An arginine projects from a helix in the 3'-5' exonuclease domain of Bacillus subtilis DNA polymerase I, the target here. It shares the binding site with a lysine, several acidic residues and a leucine-rich patch.

Target sequence: DINVKTVTDVTSDILVSPSAFVVEQIGDNYHEEPILGFSIVNETGAYFIPKDIAVESEVFKEWVENDEQKKWVFDSKRAVVALRWQGIELKGAEFDTLLAAYIINPGNSYDDVASVAKDYGLHIVSSDESVYGKGAKRAVPSEDVLSEHLGRKALAIQSLREKLVQELE

Starting minibinder sequence: GKPLVPVEELRAPYKNFVRDDLGEEYAFLADEATDEIMEKYGEELSSIDFFSLFVQVLKKKIYEFEELLKQ

Computed backbone of the complex, before any changes:
């Protein structure tokens, strides 16, 4: 199982390269939806970083903006826009799970990390819909539920990368 | 080594992605990213090398485009 640590103070020891990096929004309008929080999974562990802790941290900003610190993401285009509204320029994103899945399987439609993971036999992450609901019933869950979901999304990104890279080669 | 492919053969599927994911108004950025990659790295690349470069270059172009719209 996964042990996701909630970060109360961002330090450089958890911000290593490469990292699976989740910038979470819910809703369709990524230009207007607020960031709910962040998750990082790398060799040092799995982390959930509350939005206010992250955006107020210069250490976090410097890491996100450092092109030498490599990130693996899902749907990097949305992450770029979301972070831009916080005054942060995402750099070093070298792998995008959504793009990879699309190039490999252009006939498939992927809504979230879980849908890609399912196609690759990985059942370590729940669908966004199951966690947040849909339509008018969509809601932000408790922090405990959110942190576990984001940590599992980041873990899935990390796990999927190996499989997707092999197919892209 | 990794087999090389003509980058021009990769252009359309990557442009289709941007169109489907972000919309028609953003699709031109895929062409600009592909053009920049060819200019800097050559007209033939491995599929994985092009993929990695495209993610990085497209991200920068989206950021720059969003800055222009703000103005």

All complexes were modelled, so structures and binding outcomes alike were predictions rather than measurements.

The binder's first helix lay against target Leu98, Leu99, Tyr102 and Ile103, while its third ran from target Leu168 across to that arginine, Arg84. Each step mutated the template, meaning the best binder so far, and was compared with it.

## Step 1: Positions 13, 14 and 63

The binder with Pro13Leu, Tyr14Met and Tyr63Thr was predicted to be a far weaker hit than the template. In helix 1, Pro13 had grazed the target and Tyr14 had covered target Leu99 and Ile103. In helix 3, Tyr63 had met target Val80, Arg84 and Glu89. Losing both rings may have mattered, but no reliable pose emerged to show it.

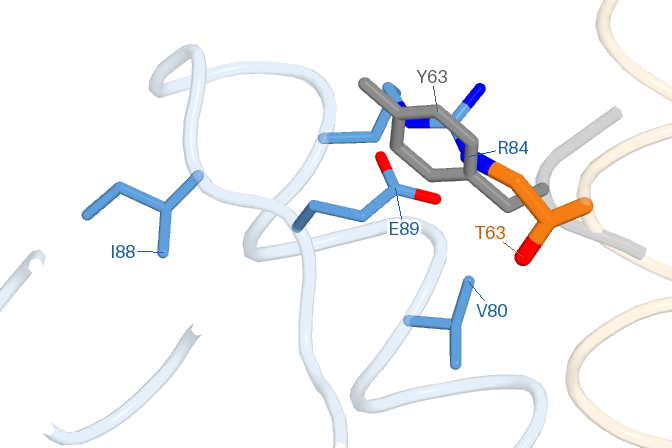
Tyr63Thr, with the old side chain gray, the new one orange, and target Val80, Arg84, Ile88 and Glu89 blue. Throughout, dashed lines are the polar contacts of just the one model drawn; some don't hold up in repeat predictions, and the text doesn't count them.

## Step 2: Position 62

Swapping in Ile62Asp left a weaker predicted binder. Both side chains reached from helix 3 to target Lys77, and aspartate added a salt bridge. Binder Gln56 and Lys59 lost contacts, however, and the charge pair apparently could not replace nonpolar packing.

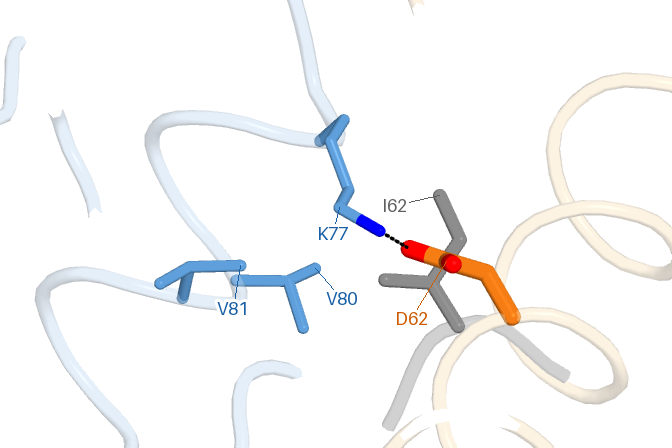
Ile62Asp beside target Lys77, Val80 and Val81.

## Step 3: Position 63

Tyr63Phe was roughly affinity-neutral in the modelled complex. Phenylalanine kept the contacts with target Val80, Arg84 and Glu89, suggesting that the hydroxyl contributed little. The template retained tyrosine.

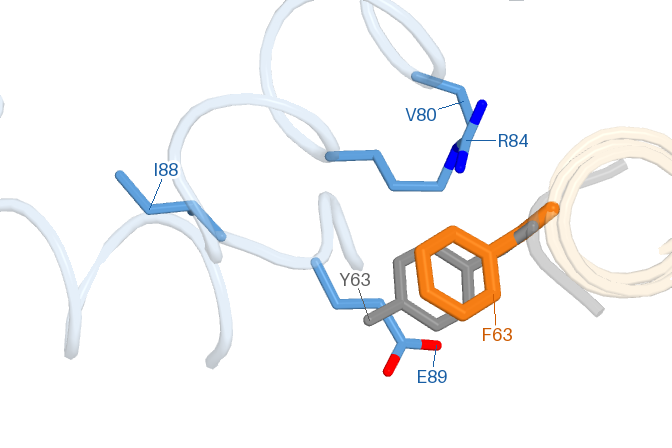
Tyr63Phe beside target Val80, Arg84 and Glu89.

## Step 4: Position 52

With Ser52Arg, predicted binding went down. The helix 3 serine had only brushed target Glu94, whereas arginine brought its positive charge near target Arg161, probably causing repulsion.

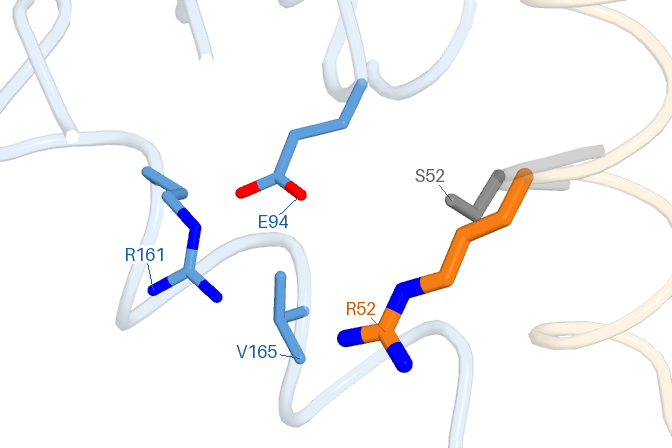
Ser52Arg with target Glu94, Arg161 and Val165.

## Step 5: Position 56

The Gln56Trp binder was a weaker predicted hit than the template. Glutamine, on helix 3, had rested against target Glu94, while tryptophan hydrogen-bonded to target Asp67 instead. Binder Lys59 and Glu66 lost some packing, so the large ring may have unsettled the helix's fit.

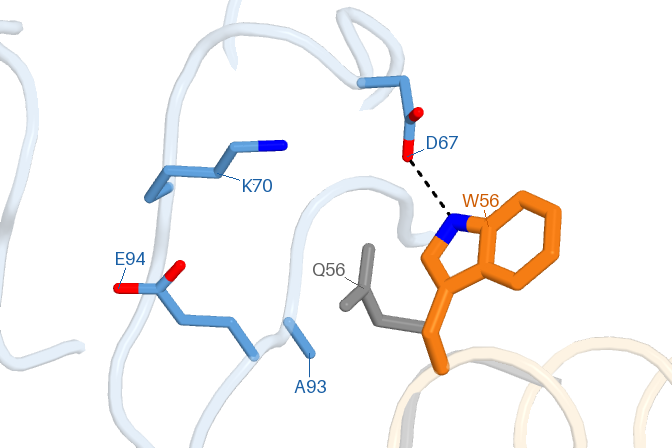
Gln56Trp among target Asp67, Lys70, Ala93 and Glu94.

## Step 6: Positions 21, 48 and 54

Introducing Asp21Tyr, Ile48Tyr and Phe54Met weakened predicted binding. In helix 1, position 21 traded a salt bridge with target Lys77 for contacts with target Leu98, Tyr102 and the Tyr110 backbone. In helix 3, position 48 kept target Val165 but lost Leu168 and Glu169, and position 54 let go of target Leu99. The pose shifted, and no single mutation could be blamed.

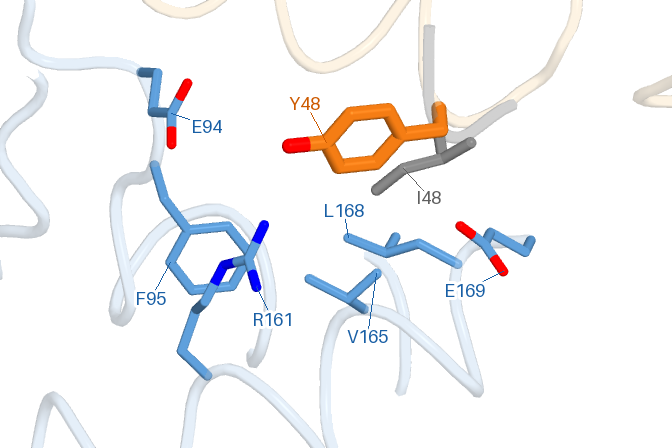
Ile48Tyr near target Val165, Leu168 and Glu169.

## Step 7: Positions 20, 56 and 63

The combination of Asp20Glu, Gln56Glu and Tyr63Phe was computed to reduce affinity. Position 20 kept its hydrogen bond to target Tyr102, position 63 kept its neighbours, and position 56 moved from target Glu94 to Gly92 and Ala93. Binder Asn16 lost a backbone hydrogen bond to target Tyr102. Since Tyr63Phe alone had been neutral, the other mutations were the likelier cause.

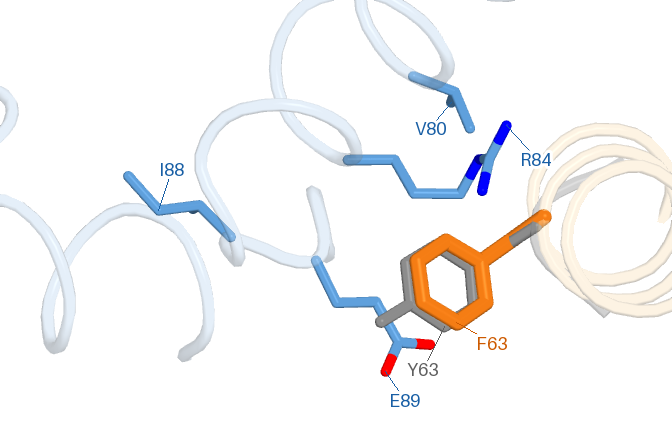
Tyr63Phe with target Val80, Arg84, Ile88 and Glu89.

## Step 8: Position 70

When Lys70Asp was made in the binder, predicted binding went up. The lysine, at the end of helix 3, had placed a positive charge near target Arg84, and aspartate formed a salt bridge there instead. Turning repulsion into attraction plausibly explained the gain, and this variant became the template.

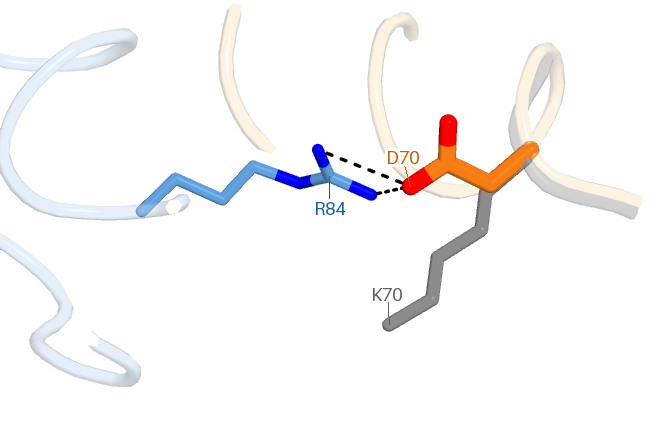
Binder Lys70Asp beside target Arg84.

## Step 9: Position 51

The binder carrying Phe51Glu was a far weaker predicted hit than the template. This helix 3 ring had nestled among target Phe95, Leu99, Ala100 and Leu168. Glutamate touched the same residues, but burying a charge among nonpolar groups strips away its water, probably at a heavy cost.

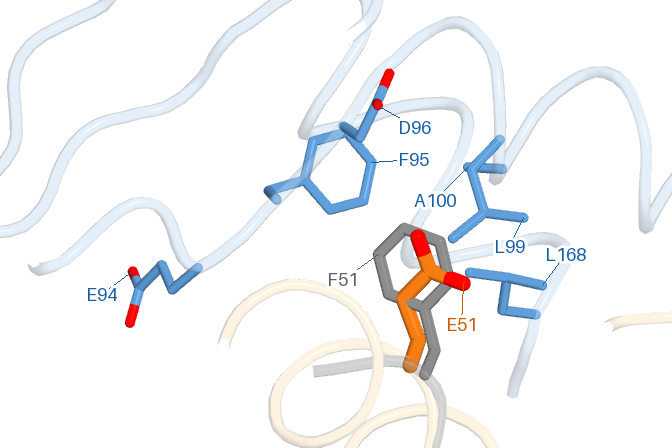
Phe51Glu among target Phe95, Leu99, Ala100 and Leu168.

## Step 10: Position 21

Swapping in Asp21Trp left a far weaker binder in the prediction. Aspartate had paired with target Lys77 while lying near the like charge of target Asp75. Tryptophan hydrogen-bonded to Asp75 and touched target Lys77 and Leu98, but binder Tyr14, Phe17 and Ile48 all lost leucine contacts. Its bulk may have pried the hydrophobic interface apart.

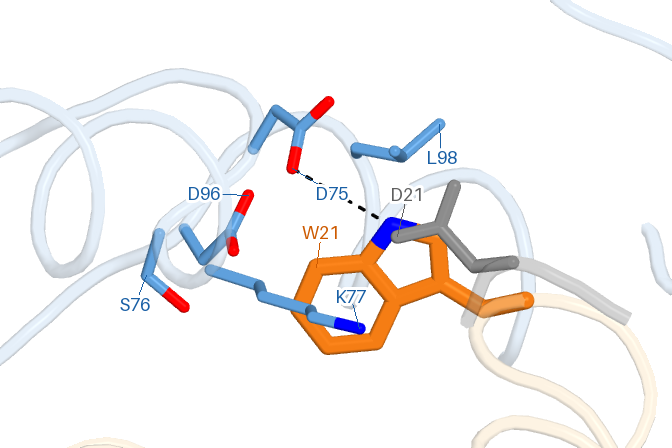
Asp21Trp near target Asp75, Lys77 and Leu98.

## Step 11: Positions 48, 55 and 66

Together, Ile48Met, Val55Tyr and Glu66Ile sharply reduced predicted affinity. Along helix 3, Ile48 had met target Val165, Leu168 and Glu169, Val55 had lain against target Glu94 and Asp96, and Glu66 had hydrogen-bonded to target His31. The variant could not be placed reliably, leaving the cause unresolved.

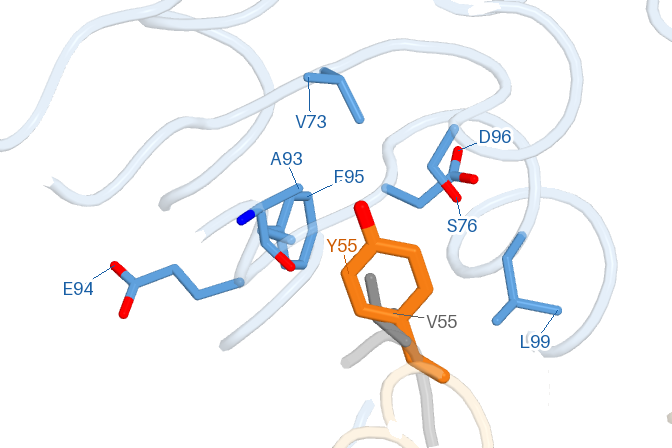
Val55Tyr with target Ala93, Glu94, Phe95 and Asp96.

## Step 12: Positions 14, 21 and 66

With Tyr14Gln, Asp21Glu and Glu66Gln, predicted binding fell steeply. The mutations removed the ring on target Leu99 and Ile103, lengthened the acid near target Asp75 and Lys77, and neutralised the acid beside target His31 and Arg84. There was no trustworthy pose from which to read new contacts.

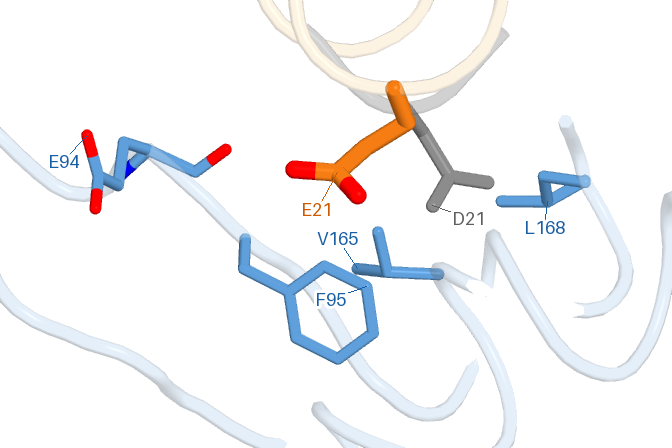
Asp21Glu, with the old binder laid onto the new pose and target Glu94, Phe95, Val165 and Leu168 drawn.

## Step 13: Position 51

The Phe51His binder was predicted to be comparable to the template and was not carried forward. Histidine kept the contacts with target Phe95, Leu99, Ala100 and Leu168 and added a hydrogen bond to the target Asp96 backbone. The pocket seemed to tolerate a polar ring that could remain uncharged, unlike glutamate.

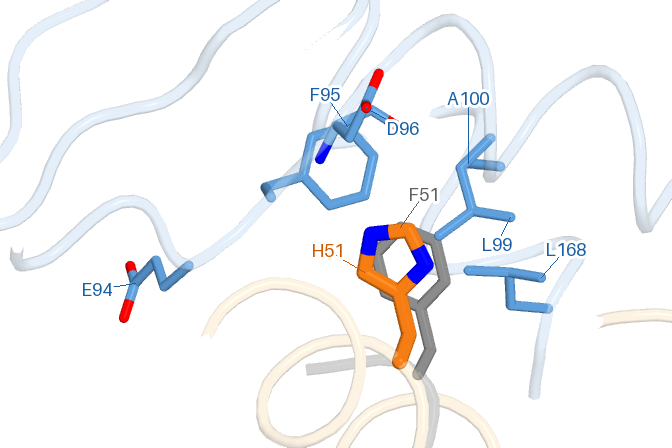
Phe51His among target Phe95, Asp96, Leu99 and Leu168.

## Step 14: Position 59

Introducing Lys59Trp left an about equally good predicted binder. Lysine had stretched from helix 3 to target Val80, Leu90, Lys91 and Ala93, hydrogen-bonding to the Leu90 backbone. Tryptophan kept Val80, met target Lys77 and hydrogen-bonded to target Ser76, apparently an even exchange. The template kept lysine.

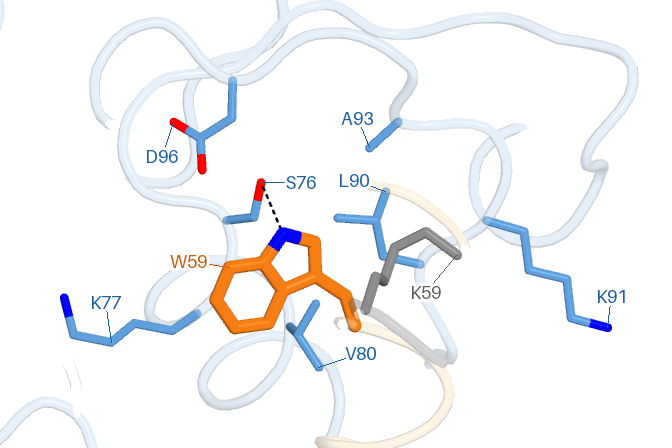
Lys59Trp with target Ser76, Lys77, Val80 and Leu90.

## Step 15: Position 17

Phe17Trp was affinity-reducing in the modelled complex. Phenylalanine, on helix 1, had touched target Leu98, Leu99 and Tyr102. Tryptophan lost Leu98, and binder Asp21 lost its salt bridge to target Lys77, suggesting that the larger ring fitted less well.

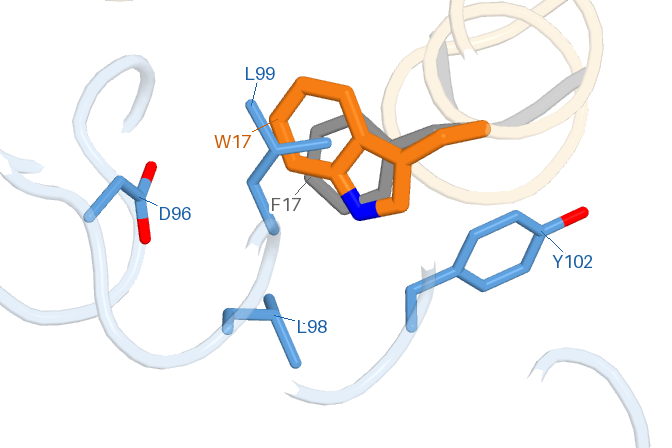
Phe17Trp beside target Leu98, Leu99 and Tyr102.

## Step 16: Position 21

With Asp21Gln, predicted binding rose, and this variant became the template. Glutamine gave up the salt bridge to target Lys77 and leaned on target Tyr102, while binder Leu22 and Tyr26 made new contacts with Lys77. Removing the charge near target Asp75 without tryptophan's bulk may have outweighed both that loss and a broken bridge between binder Glu67 and target Arg84.

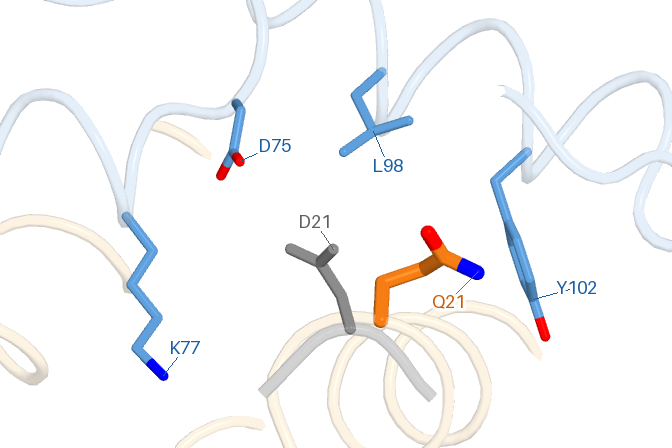
Asp21Gln with target Asp75, Lys77, Leu98 and Tyr102.

## Step 17: Positions 9, 21 and 59

The binder with Glu9Lys, Gln21Asn and Lys59Ser was predicted to be a slightly stronger hit, and all three mutations were kept. Position 9, on helix 1, had no lasting target contact before or after. Asn21 only skimmed target Leu98 and Tyr102, and Ser59 gave up lysine's loop contacts, scarcely reaching target Ser76 and Val80. Binder Val55 and Gln56 gained contact with target Ala93, and Gln56 hydrogen-bonded to target Lys70. This resettling may have helped, but no single mutation could be credited.

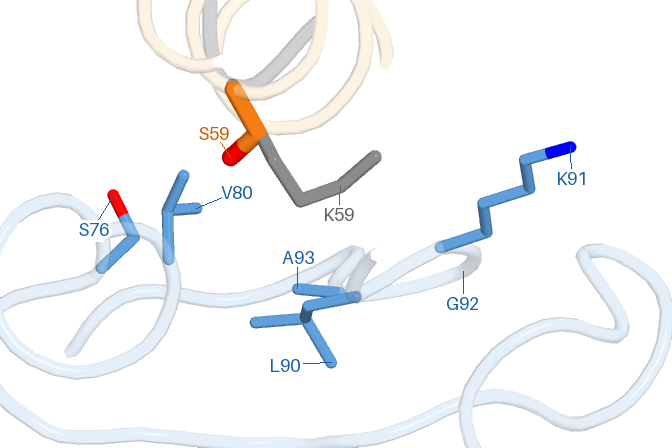
Lys59Ser near target Ser76, Val80, Leu90 and Ala93.

## What the predictions favored

The best design overall carried Glu9Lys, Asp21Asn, Lys59Ser and Lys70Asp. It had a confidently modelled interface and was predicted to bind far better than the start.

Final sequence: GKPLVPVEKLRAPYKNFVRDNLGEEYAFLADEATDEIMEKYGEELSSIDFFSLFVQVLSKKIYEFEELLDQ

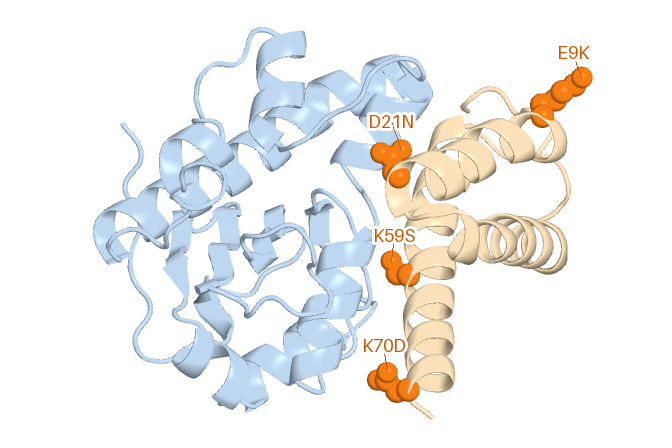
The final complex, with the target pale blue, the binder pale orange and side chains that differ from the start as orange spheres.

Binder Tyr14, Phe17, Ile48, Phe51 and Phe54 carried the hydrophobic interface around target Leu99 and Leu168. The predictions favored phenylalanine over tryptophan at binder position 17, an uncharged ring at 51 and isoleucine over aspartate at 62, while tyrosine and phenylalanine both served at 63.

Around target Arg84 they favored acidic side chains, with binder Asp70 joining Glu66 and Glu67. Near target Asp75 they preferred a modest, neutral amide at binder position 21, even at the price of a salt bridge. Position 59 appeared permissive.

The changes to avoid in the binder, by these predictions, were a buried charge at 51, a positive charge at 52 or 70 facing a target arginine, and tryptophan at 17, 21 or 56. A new hydrogen bond or salt bridge did not by itself ensure better predicted binding, especially where existing packing was lost.